A tyrosine on a surface loop was the landmark of this site on phospholipase D from an unclassified Candidatus Epulonipiscium. A tryptophan on a neighbouring strand and charged residues on the flanking helices completed the surface offered to a 94-residue minibinder. Nothing was tested at the bench: the structures and all effects on binding were computed.

Target sequence: MNIEIVPAVNEAKQDYAENEILFENIKPKIISQLKIAKYTIWIAVAWFTDIDIYNELIEKKAQGVNIRIITSDELSNRRLLEKLNKFDLVKIPIQGSNRLHNKFCIIDLEYVMHGSYNWSKNAINNKETWQIFKSREMAEEFSNQFLKLYTEYKDTDHKDIAHKDAVYAKYNFLDFKDTTQHKNNELNFWNV

Starting binder: DDDDDDDDDEAIERLKQRLRQLLRQLELARRLKKDKNPRTRKVAKEVLENMLEDVENDDDDEDLEDEDDFDDELGGEIRSLFTEIKELLREFDE

Folding the sequences together gives this model.
Amino acid sequence: MNIEIVPAVNEAKQDYAENEILFENIKPKIISQLKIAKYTIWIAVAWFTDIDIYNELIEKKAQGVNIRIITSDELSNRRLLEKLNKFDLVKIPIQGSNRLHNKFCIIDLEYVMHGSYNWSKNAINNKETWQIFKSREMAEEFSNQFLKLYTEYKDTDHKDIAHKDAVYAKYNFLDFKDTTQHKNNELNFWNV
Amino acid sequence: DDDDDDDDDEAIERLKQRLRQLLRQLELARRLKKDKNPRTRKVAKEVLENMLEDVENDDDDEDLEDEDDFDDELGGEIRSLFTEIKELLREFDE
């Protein structure tokens, strides 16, 4: 008796996509979600070498969408690097065995995509999980994290590597452990 | 090819793209200002202000500042939109 009510609502509106999990056809779904963006596309992904996804971003940039990309600064990203430099790109350096390992995208402060799928050619052949939320609250959480990473590493996109190394040596690596997290424990991003 | 015409077209297209970006940011700001959730308005203000700082910093690059002659009308529209968005974002606060 209760079964017949829900399917009609889901098919009448696109709200059925508020929380969707995929194990197959992830790349086409990423591209279709990028196509609906009107205002912003913010991407944090360890590997970004997929040319089809890149081409979609070029089209959205031409439409006036604000596009920001954070990737890991490692050899596997070099194949698309010159093309990605057309965007606002921040590269996070590898420190020992630590590196950017995120794979998420925020669209219009409203949608979030995340999971195990890197935006690379080889990811099509892997067993991956990808999730898409339509959730203002989750988009706000991911945007806050994106801005922390973006702001922290944006200064390192100067061309002169020797100057960047000198700045890091002089400041002995920024210690972020002390500043915001202790003060924000009480708030936990639930602002008053 | 003729460098004069190609260079002018490229500069105008960059300004048109910047104008398109600001128009979309204004639309987003107008939409989110009407959101009933105060947390959403606060976060939206912070996000939009950060995006505007990024645009403002690109314009402040003195090495690339050249010229503004052939851009007076588009440049004026861009500055007007930038100002309008900033004023709208201030209205997000009480």
């Amino acid at each position: 008796m209760n079964i017949e009510i829900v399917p009609a609502v889901n098919e009448a509106k696109q709200d059925y996509a508020e929380n969707e999990i995929l194990f197959e056809n992830i790349k086409p779904k990423i591209i279709s979600q990028l196509k609906i963006a009107k205002y912003t596309i913010w991407i944090a992904v360890a590997w970004f070498t997929d040319i089809d996804i890149y081409n979609e971003l070029i089209e959205k940039k031409a439409q006036g969408v604000n596009i920001r990309i954070i990737t890991s600064d490692e050899l596997s990203n070099r194949r698309l690097l010159e093309k990605l430099n057309k965007f606002d790109l921040v590269k996070i350096p590898i420190q020992g065995s630590n590196r950017l390992h995120n794979k998420f995208c925020i669209i219009d402060l409203e949608y979030v995509m995340h999971g195990s799928y890197n935006w690379s050619k080889n990811a099509i052949n892997n067993k991956e999980t990808w999730q898409i939320f339509k959730s203002r609250e989750m988009a706000e959480e991911f945007s806050n994290q994106f801005l922390k990473l973006y702001t922290e590493y944006k200064d390192t996109d100067h061309k002169d590597i020797a100057h960047k190394d000198a700045v890091y040596a002089k400041y002995n690596f920024l210690d972020f452990k002390d500043t915001t997290q202790h003060k924000n424990n009480e708030l936990n991003f639930w602002n008053v | 090819d003729d460098d004069d015409d190609d260079d002018d077209d490229e500069a105008i297209e960059r300004l048109k793209q910047r104008l398109r970006q600001l128009l979309r940011q204004l639309e987003l700001a107008r939409r989110l200002k009407k959101d009933k959730n105060p947390r959403t308005r606060k976060v939206a203000k912070e996000v939009l202000e950060n995006m505007l700082e990024d645009v403002e910093n690109d314009d402040d690059d003195e090495d690339l500042e050249d010229e503004d002659d052939f851009d007076d009308e588009l440049g004026g529209e861009i500055r007007s939109l930038f100002t309008e968005i900033k004023e709208l974002l201030r209205e997000f606060d009480e």

The binder's first helix ran past the target's Tyr39 and the stretch from Lys61 to Gly64. Its second helix crossed the target's Trp42 and reached Arg68 and Glu140. Each round was compared with the parent, the leading design at that point.

## Round 1: E62L

E62L was predicted to impair binding. This binder loop position made no lasting contact with the target as either glutamate or leucine, so the interface offered no explanation.

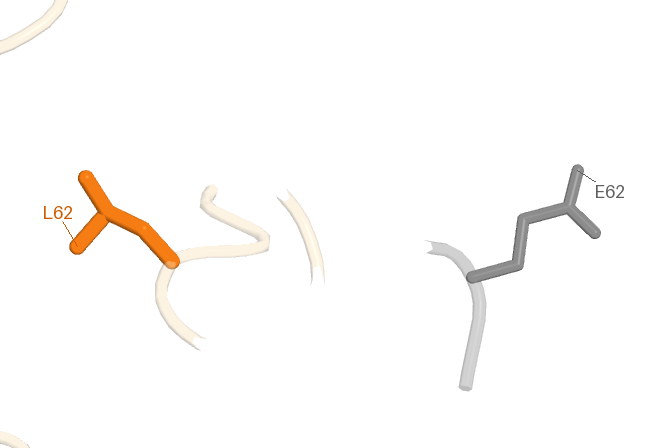
E62L, with the old side chain gray and the new one orange; target residues, blue in the close-ups, are too distant to appear here. Dashes in these pictures mark polar contacts in a single prediction; some don't hold up in repeat predictions, and the text doesn't count them.

## Round 2: L32Q and M51F

L32Q with M51F scored far below the parent, and the model could not place the binder reliably. The binder's Leu32 had grazed the target's Leu109 and Arg136, while Met51 lay against the target's Thr40, Trp42 and Asn66. A rigid ring may have fitted poorly where flexible methionine sat, though the polar glutamine could also have been responsible.

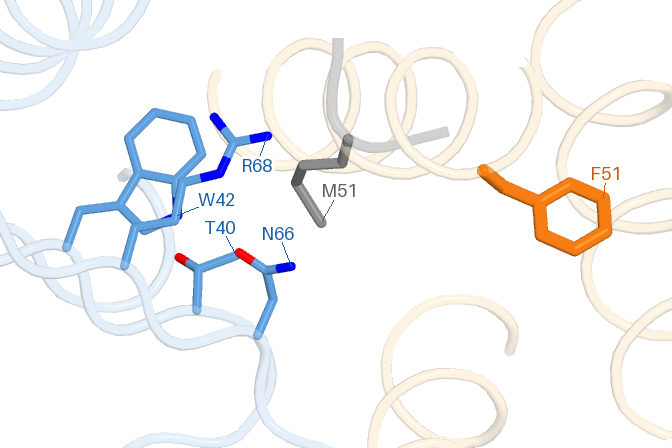
M51F overlaid on the parent's pose, beside target Thr40, Trp42, Asn66 and Arg68.

## Round 3: R20D and L32F

Predicted binding was much weaker with R20D and L32F, and no dependable complex emerged. Arg20 on the first helix had hydrogen-bonded to the backbone of the target's Ala62, a role that short, acidic aspartate is ill suited to fill. Its effect could not be separated from that of the added bulk near the target's Leu109.

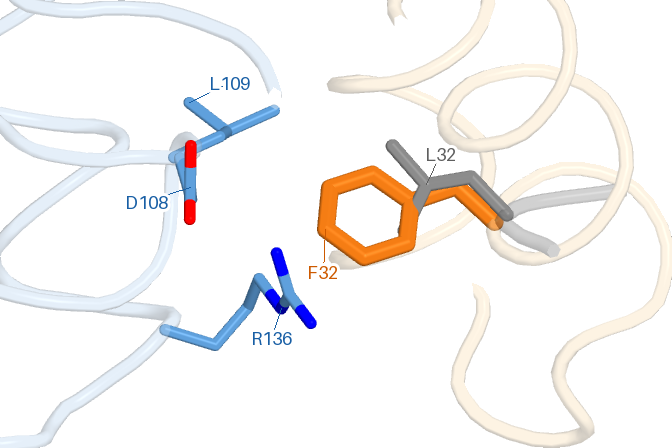
L32F overlaid on the parent's pose, near target Asp108, Leu109 and Arg136.

## Round 4: R39K and T40I

The variant carrying R39K and T40I underperformed in silico and adopted a different pose. On the second helix, Arg39 had formed salt bridges with the target's Glu140 and Glu141, while the binder's Thr40 hydrogen-bonded to Glu140 and rested against Arg136. Afterwards the lysine only brushed the target's Asn144 and Leu147, and the isoleucine lay against Trp42 and Leu109. The new hydrophobic contacts apparently did not compensate for the lost polar ones.

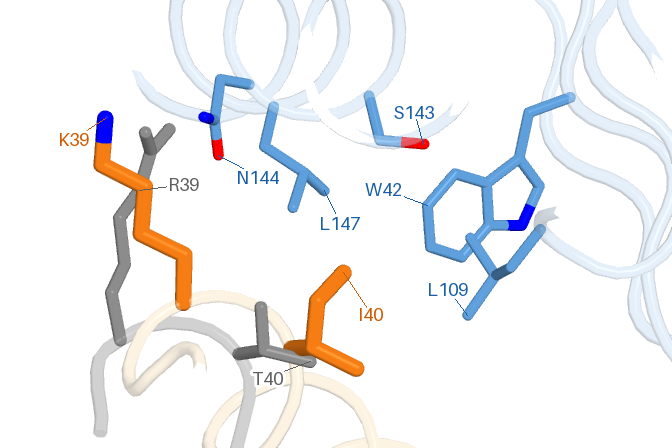
R39K and T40I in the new pose with the old binder overlaid, among target Trp42, Leu109, Asn144 and Leu147.

## Round 5: N37R

The predicted effect of N37R was negative. Where the binder's loop asparagine had had no steady partner, arginine formed a salt bridge with the target's Glu137. Binder Asp35 also paired with target Arg136, and binder Leu32 settled against Leu109. However, the binder's Arg20 lost its bond to Ala62, and Met51 left Trp42. These losses may have outweighed the new ion pairs.

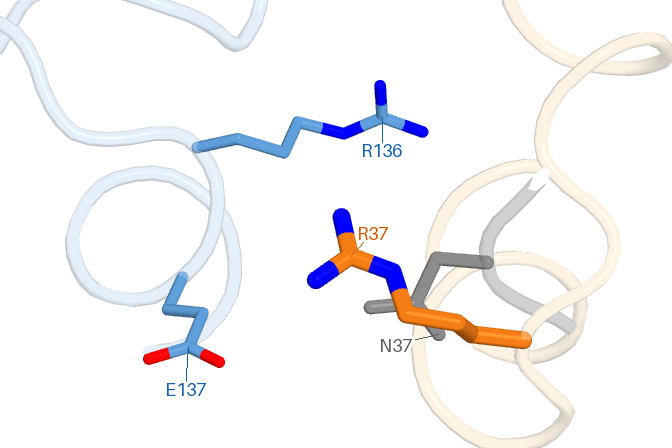
N37R beside target Arg136 and Glu137.

## Round 6: L28Y

L28Y left predicted binding essentially unchanged, and the parent was retained. Like the leucine it replaced on the first helix, the tyrosine leaned on the target's Tyr39, and it added a hydrogen bond to the backbone of Asp108. An aromatic ring was thus tolerated, although the pose shifted and the extra bond brought no net gain.

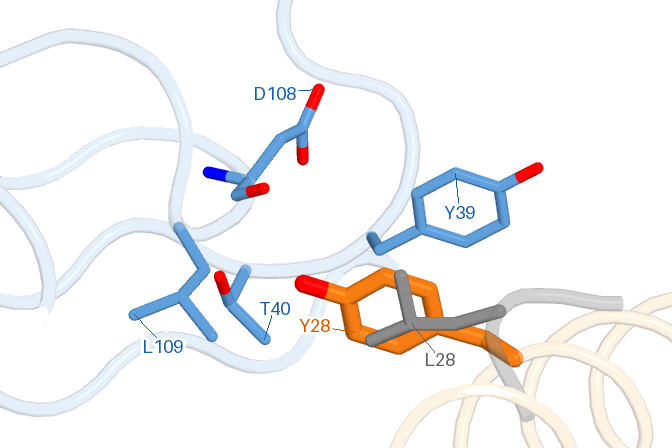
L28Y among target Tyr39, Thr40, Asp108 and Leu109.

## Round 7: R24E

R24E was predicted to impair binding severely, leaving the binder without a credible placement. Arg24 on the first helix had hydrogen-bonded to the backbones of the target's Lys38 and Gln63 while lying against those residues and Gly64. Arginine can donate hydrogen bonds to backbone carbonyls and glutamate cannot, which plausibly accounted for the loss.

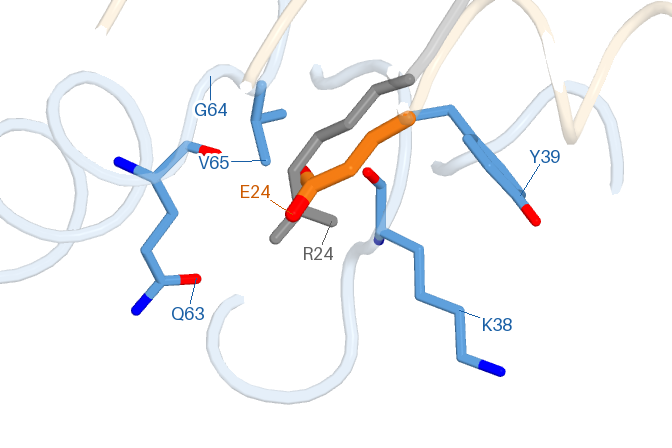
R24E overlaid on the parent's pose, near target Lys38, Gln63 and Gly64.

## Round 8: E27Y and A44T

Together, E27Y and A44T underperformed badly in silico, and the binding mode became uncertain. The binder's Glu27 had both touched and hydrogen-bonded to the target's Tyr39, while Ala44 on the second helix just reached Leu109. Either losing the carboxylate or crowding the alanine's position could have been costly.

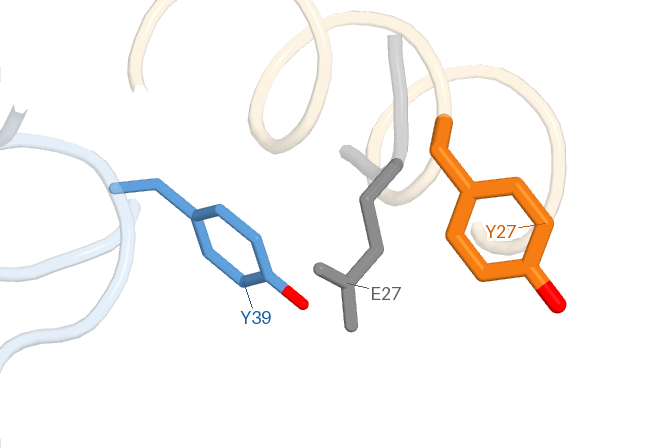
E27Y overlaid on the parent's pose, next to target Tyr39.

## Round 9: R24T and Q25L

R24T combined with Q25L scored far below the parent and yielded no trustworthy complex. The binder's Gln25 had only skimmed the target's Asn66. Threonine was probably too short to reproduce Arg24's backbone bonds, consistent with round 7, but a contribution from the leucine could not be excluded.

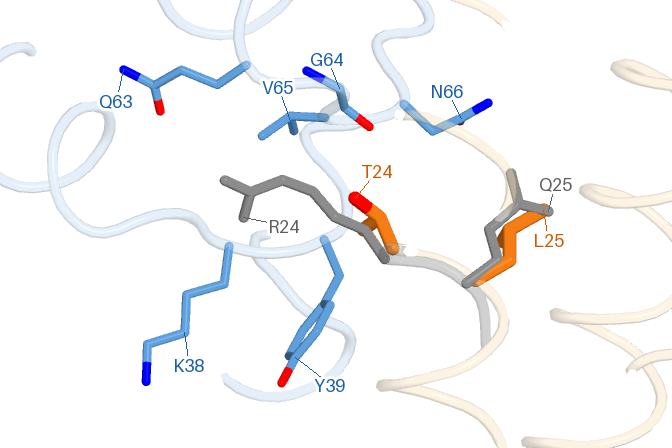
R24T and Q25L overlaid on the parent's pose, near target Lys38, Gln63, Gly64 and Asn66.

## Round 10: D5E and R31E

For D5E with R31E, the predicted effect was strongly negative, and the pose was unresolved. Asp5, early in the first helix, had no persistent target contact. The binder's Arg31 had paired with the target's Glu110 while lying near the like-charged Arg136. Reversing its charge may have introduced repulsion from Glu110, although this mutation was never tried alone.

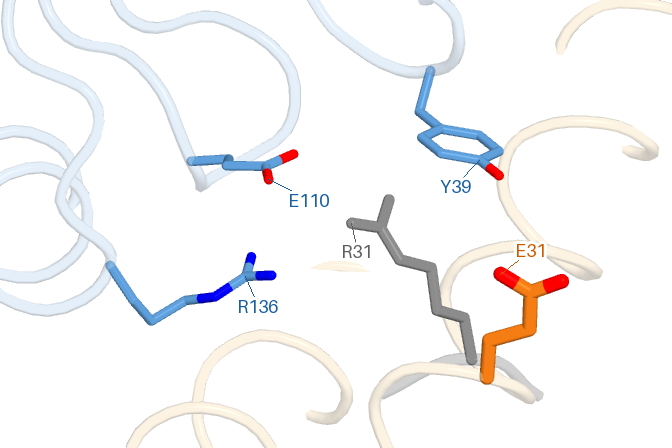
R31E overlaid on the parent's pose, near target Tyr39, Glu110 and Arg136.

## Round 11: E27L and L28S

With E27L and L28S, predicted binding became far weaker, and the model found no convincing arrangement. Both original binder residues had touched the target's Tyr39. Leucine could not supply the glutamate's hydrogen bond, and serine offered little surface to the ring, so the pair probably loosened both holds at once.

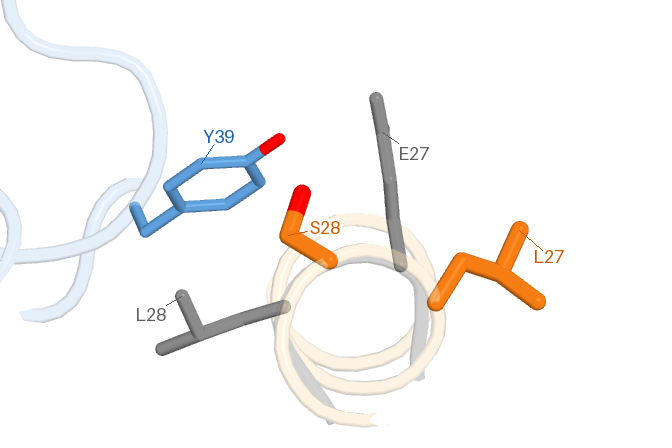
E27L and L28S overlaid on the parent's pose, beside target Tyr39.

## Round 12: L28M and R31L

L28M and R31L jointly scored well below the parent, with no reliable docking. Methionine kept a hydrophobic side chain in the position facing the target's Tyr39, whereas leucine removed the charge that had paired with Glu110. Arg31 had now been replaced in two heavily penalized variants, which suggested, without proving, that it mattered.

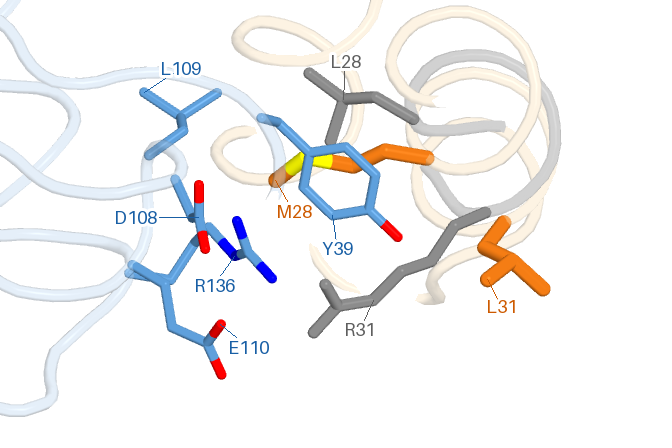
L28M and R31L overlaid on the parent's pose, near target Tyr39, Glu110 and Arg136.

## Round 13: R24L

On its own, R24L was predicted to impair binding greatly, and the complex was poorly defined. Leucine offered nonpolar surface but no side-chain donor for the backbones of the target's Lys38 and Gln63. Since acidic, small polar and hydrophobic replacements had all fared poorly, the position seemed to need arginine's reach and hydrogen bonding.

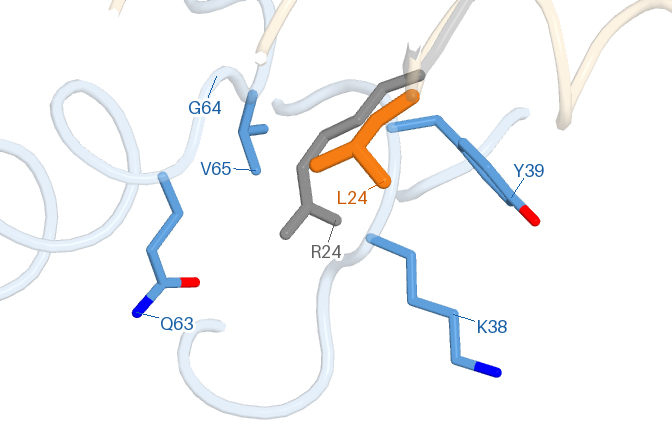
R24L overlaid on the parent's pose, near target Lys38, Gln63 and Gly64.

## Round 14: E27N and A44V

The E27N and A44V variant underperformed by a wide margin in silico and could not be positioned with any certainty. Asparagine shortened the binder's reach toward the target's Tyr39, and valine added branched bulk near Leu109. Every replacement of Glu27 had accompanied a large loss, but always alongside another mutation, so its own share remained unknown.

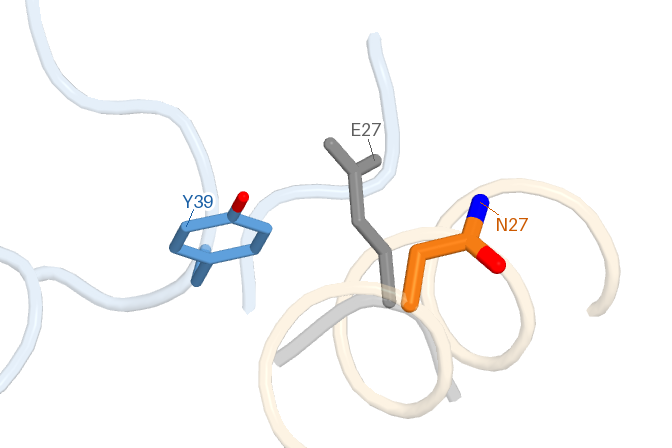
E27N overlaid on the parent's pose, next to target Tyr39.

## Round 15: D3L and Q25A

D3L with Q25A outperformed the parent in silico and became the new parent. Binder position 3 had no stable target contact before or after, and alanine gave up Gln25's faint contact with the target's Asn66. The gains lay on the second helix, where Val43 met the target's Leu109 and Asn50 settled against Trp42 and Arg68, although Met51 lost Trp42. A smaller, helix-favoring residue at position 25 may have let the helices seat better, but neither mutation was tested separately.

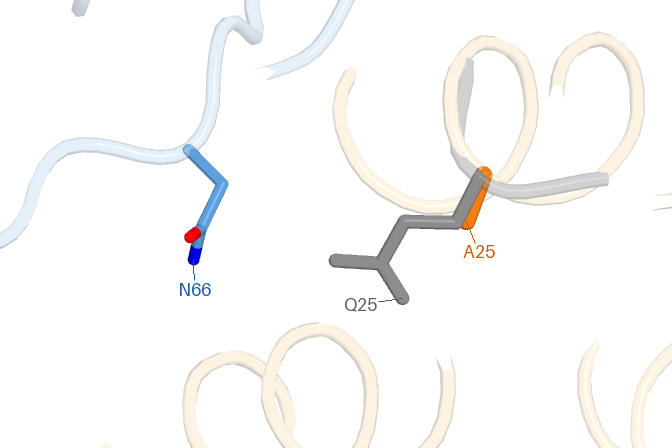
Q25A beside target Asn66.

## Round 16: L28F

Added to that parent, L28F was predicted to improve binding and was kept. Leucine had rested against the target's Tyr39, whereas phenylalanine also reached the target's Thr40 and Asp108. The binder's Arg24 lost its packing against Lys38 but retained the backbone bond. The broad ring probably filled this patch more fully. Tyrosine, which was neutral in round 6, may have differed because its hydroxyl favored another pose, though it was tried on a different parent.

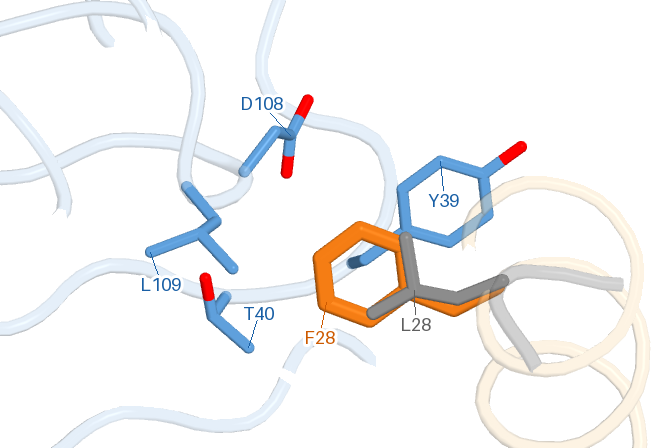
L28F with the old binder overlaid on the new pose, among target Tyr39, Thr40, Asp108 and Leu109.

## The resulting design

The best design carried D3L, Q25A and L28F. It scored far above the starting binder, and its interface was modelled with confidence.

Final binder: DDLDDDDDDEAIERLKQRLRQLLRALEFARRLKKDKNPRTRKVAKEVLENMLEDVENDDDDEDLEDEDDFDDELGGEIRSLFTEIKELLREFDE

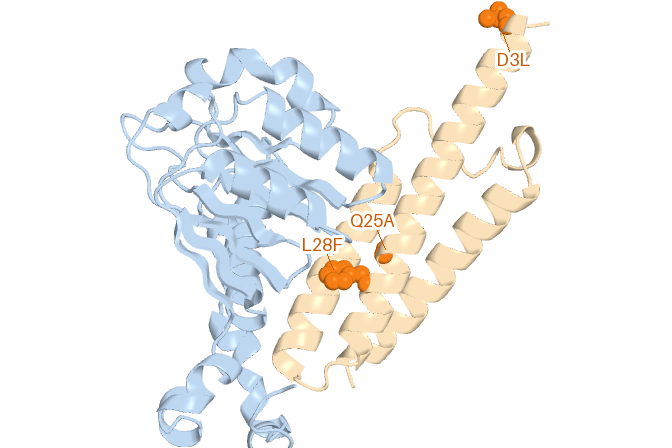
The final complex, with the target pale blue, the binder pale orange and the side chains changed from the start as orange spheres.

## What the target favored

On the first helix, the predictions favored arginine at binder position 24 to bond with the backbones of the target's Lys38 and Gln63, with Gln17 and Arg20 making similar bonds to Lys61 and Ala62. Around the target's Tyr39, they favored phenylalanine at 28 and, less certainly, glutamate at 27 and arginine at 31. That arginine ended against Tyr39 without its Glu110 salt bridge, so the ion pair itself appeared dispensable. Alanine suited the nearby position 25.

On the second helix, the favored design kept Val43, Val47 and Met51 as a hydrophobic face over the target's Leu109, Trp42 and Thr40. Polar residues bordered it: the binder's Arg39 and Thr40 engaged the acidic patch at Glu140, Asn50 and Asp54 met Arg68, and Glu53 paired with Lys154.

The predictions argued most clearly against replacing Arg24. They also cautioned against stripping the contacts around Tyr39, giving up the bonds to Glu140, or adding a peripheral salt bridge at the expense of existing contacts. Substitutions at binder positions 20, 32, 44 and 51 appeared risky, though that evidence came only from paired mutations.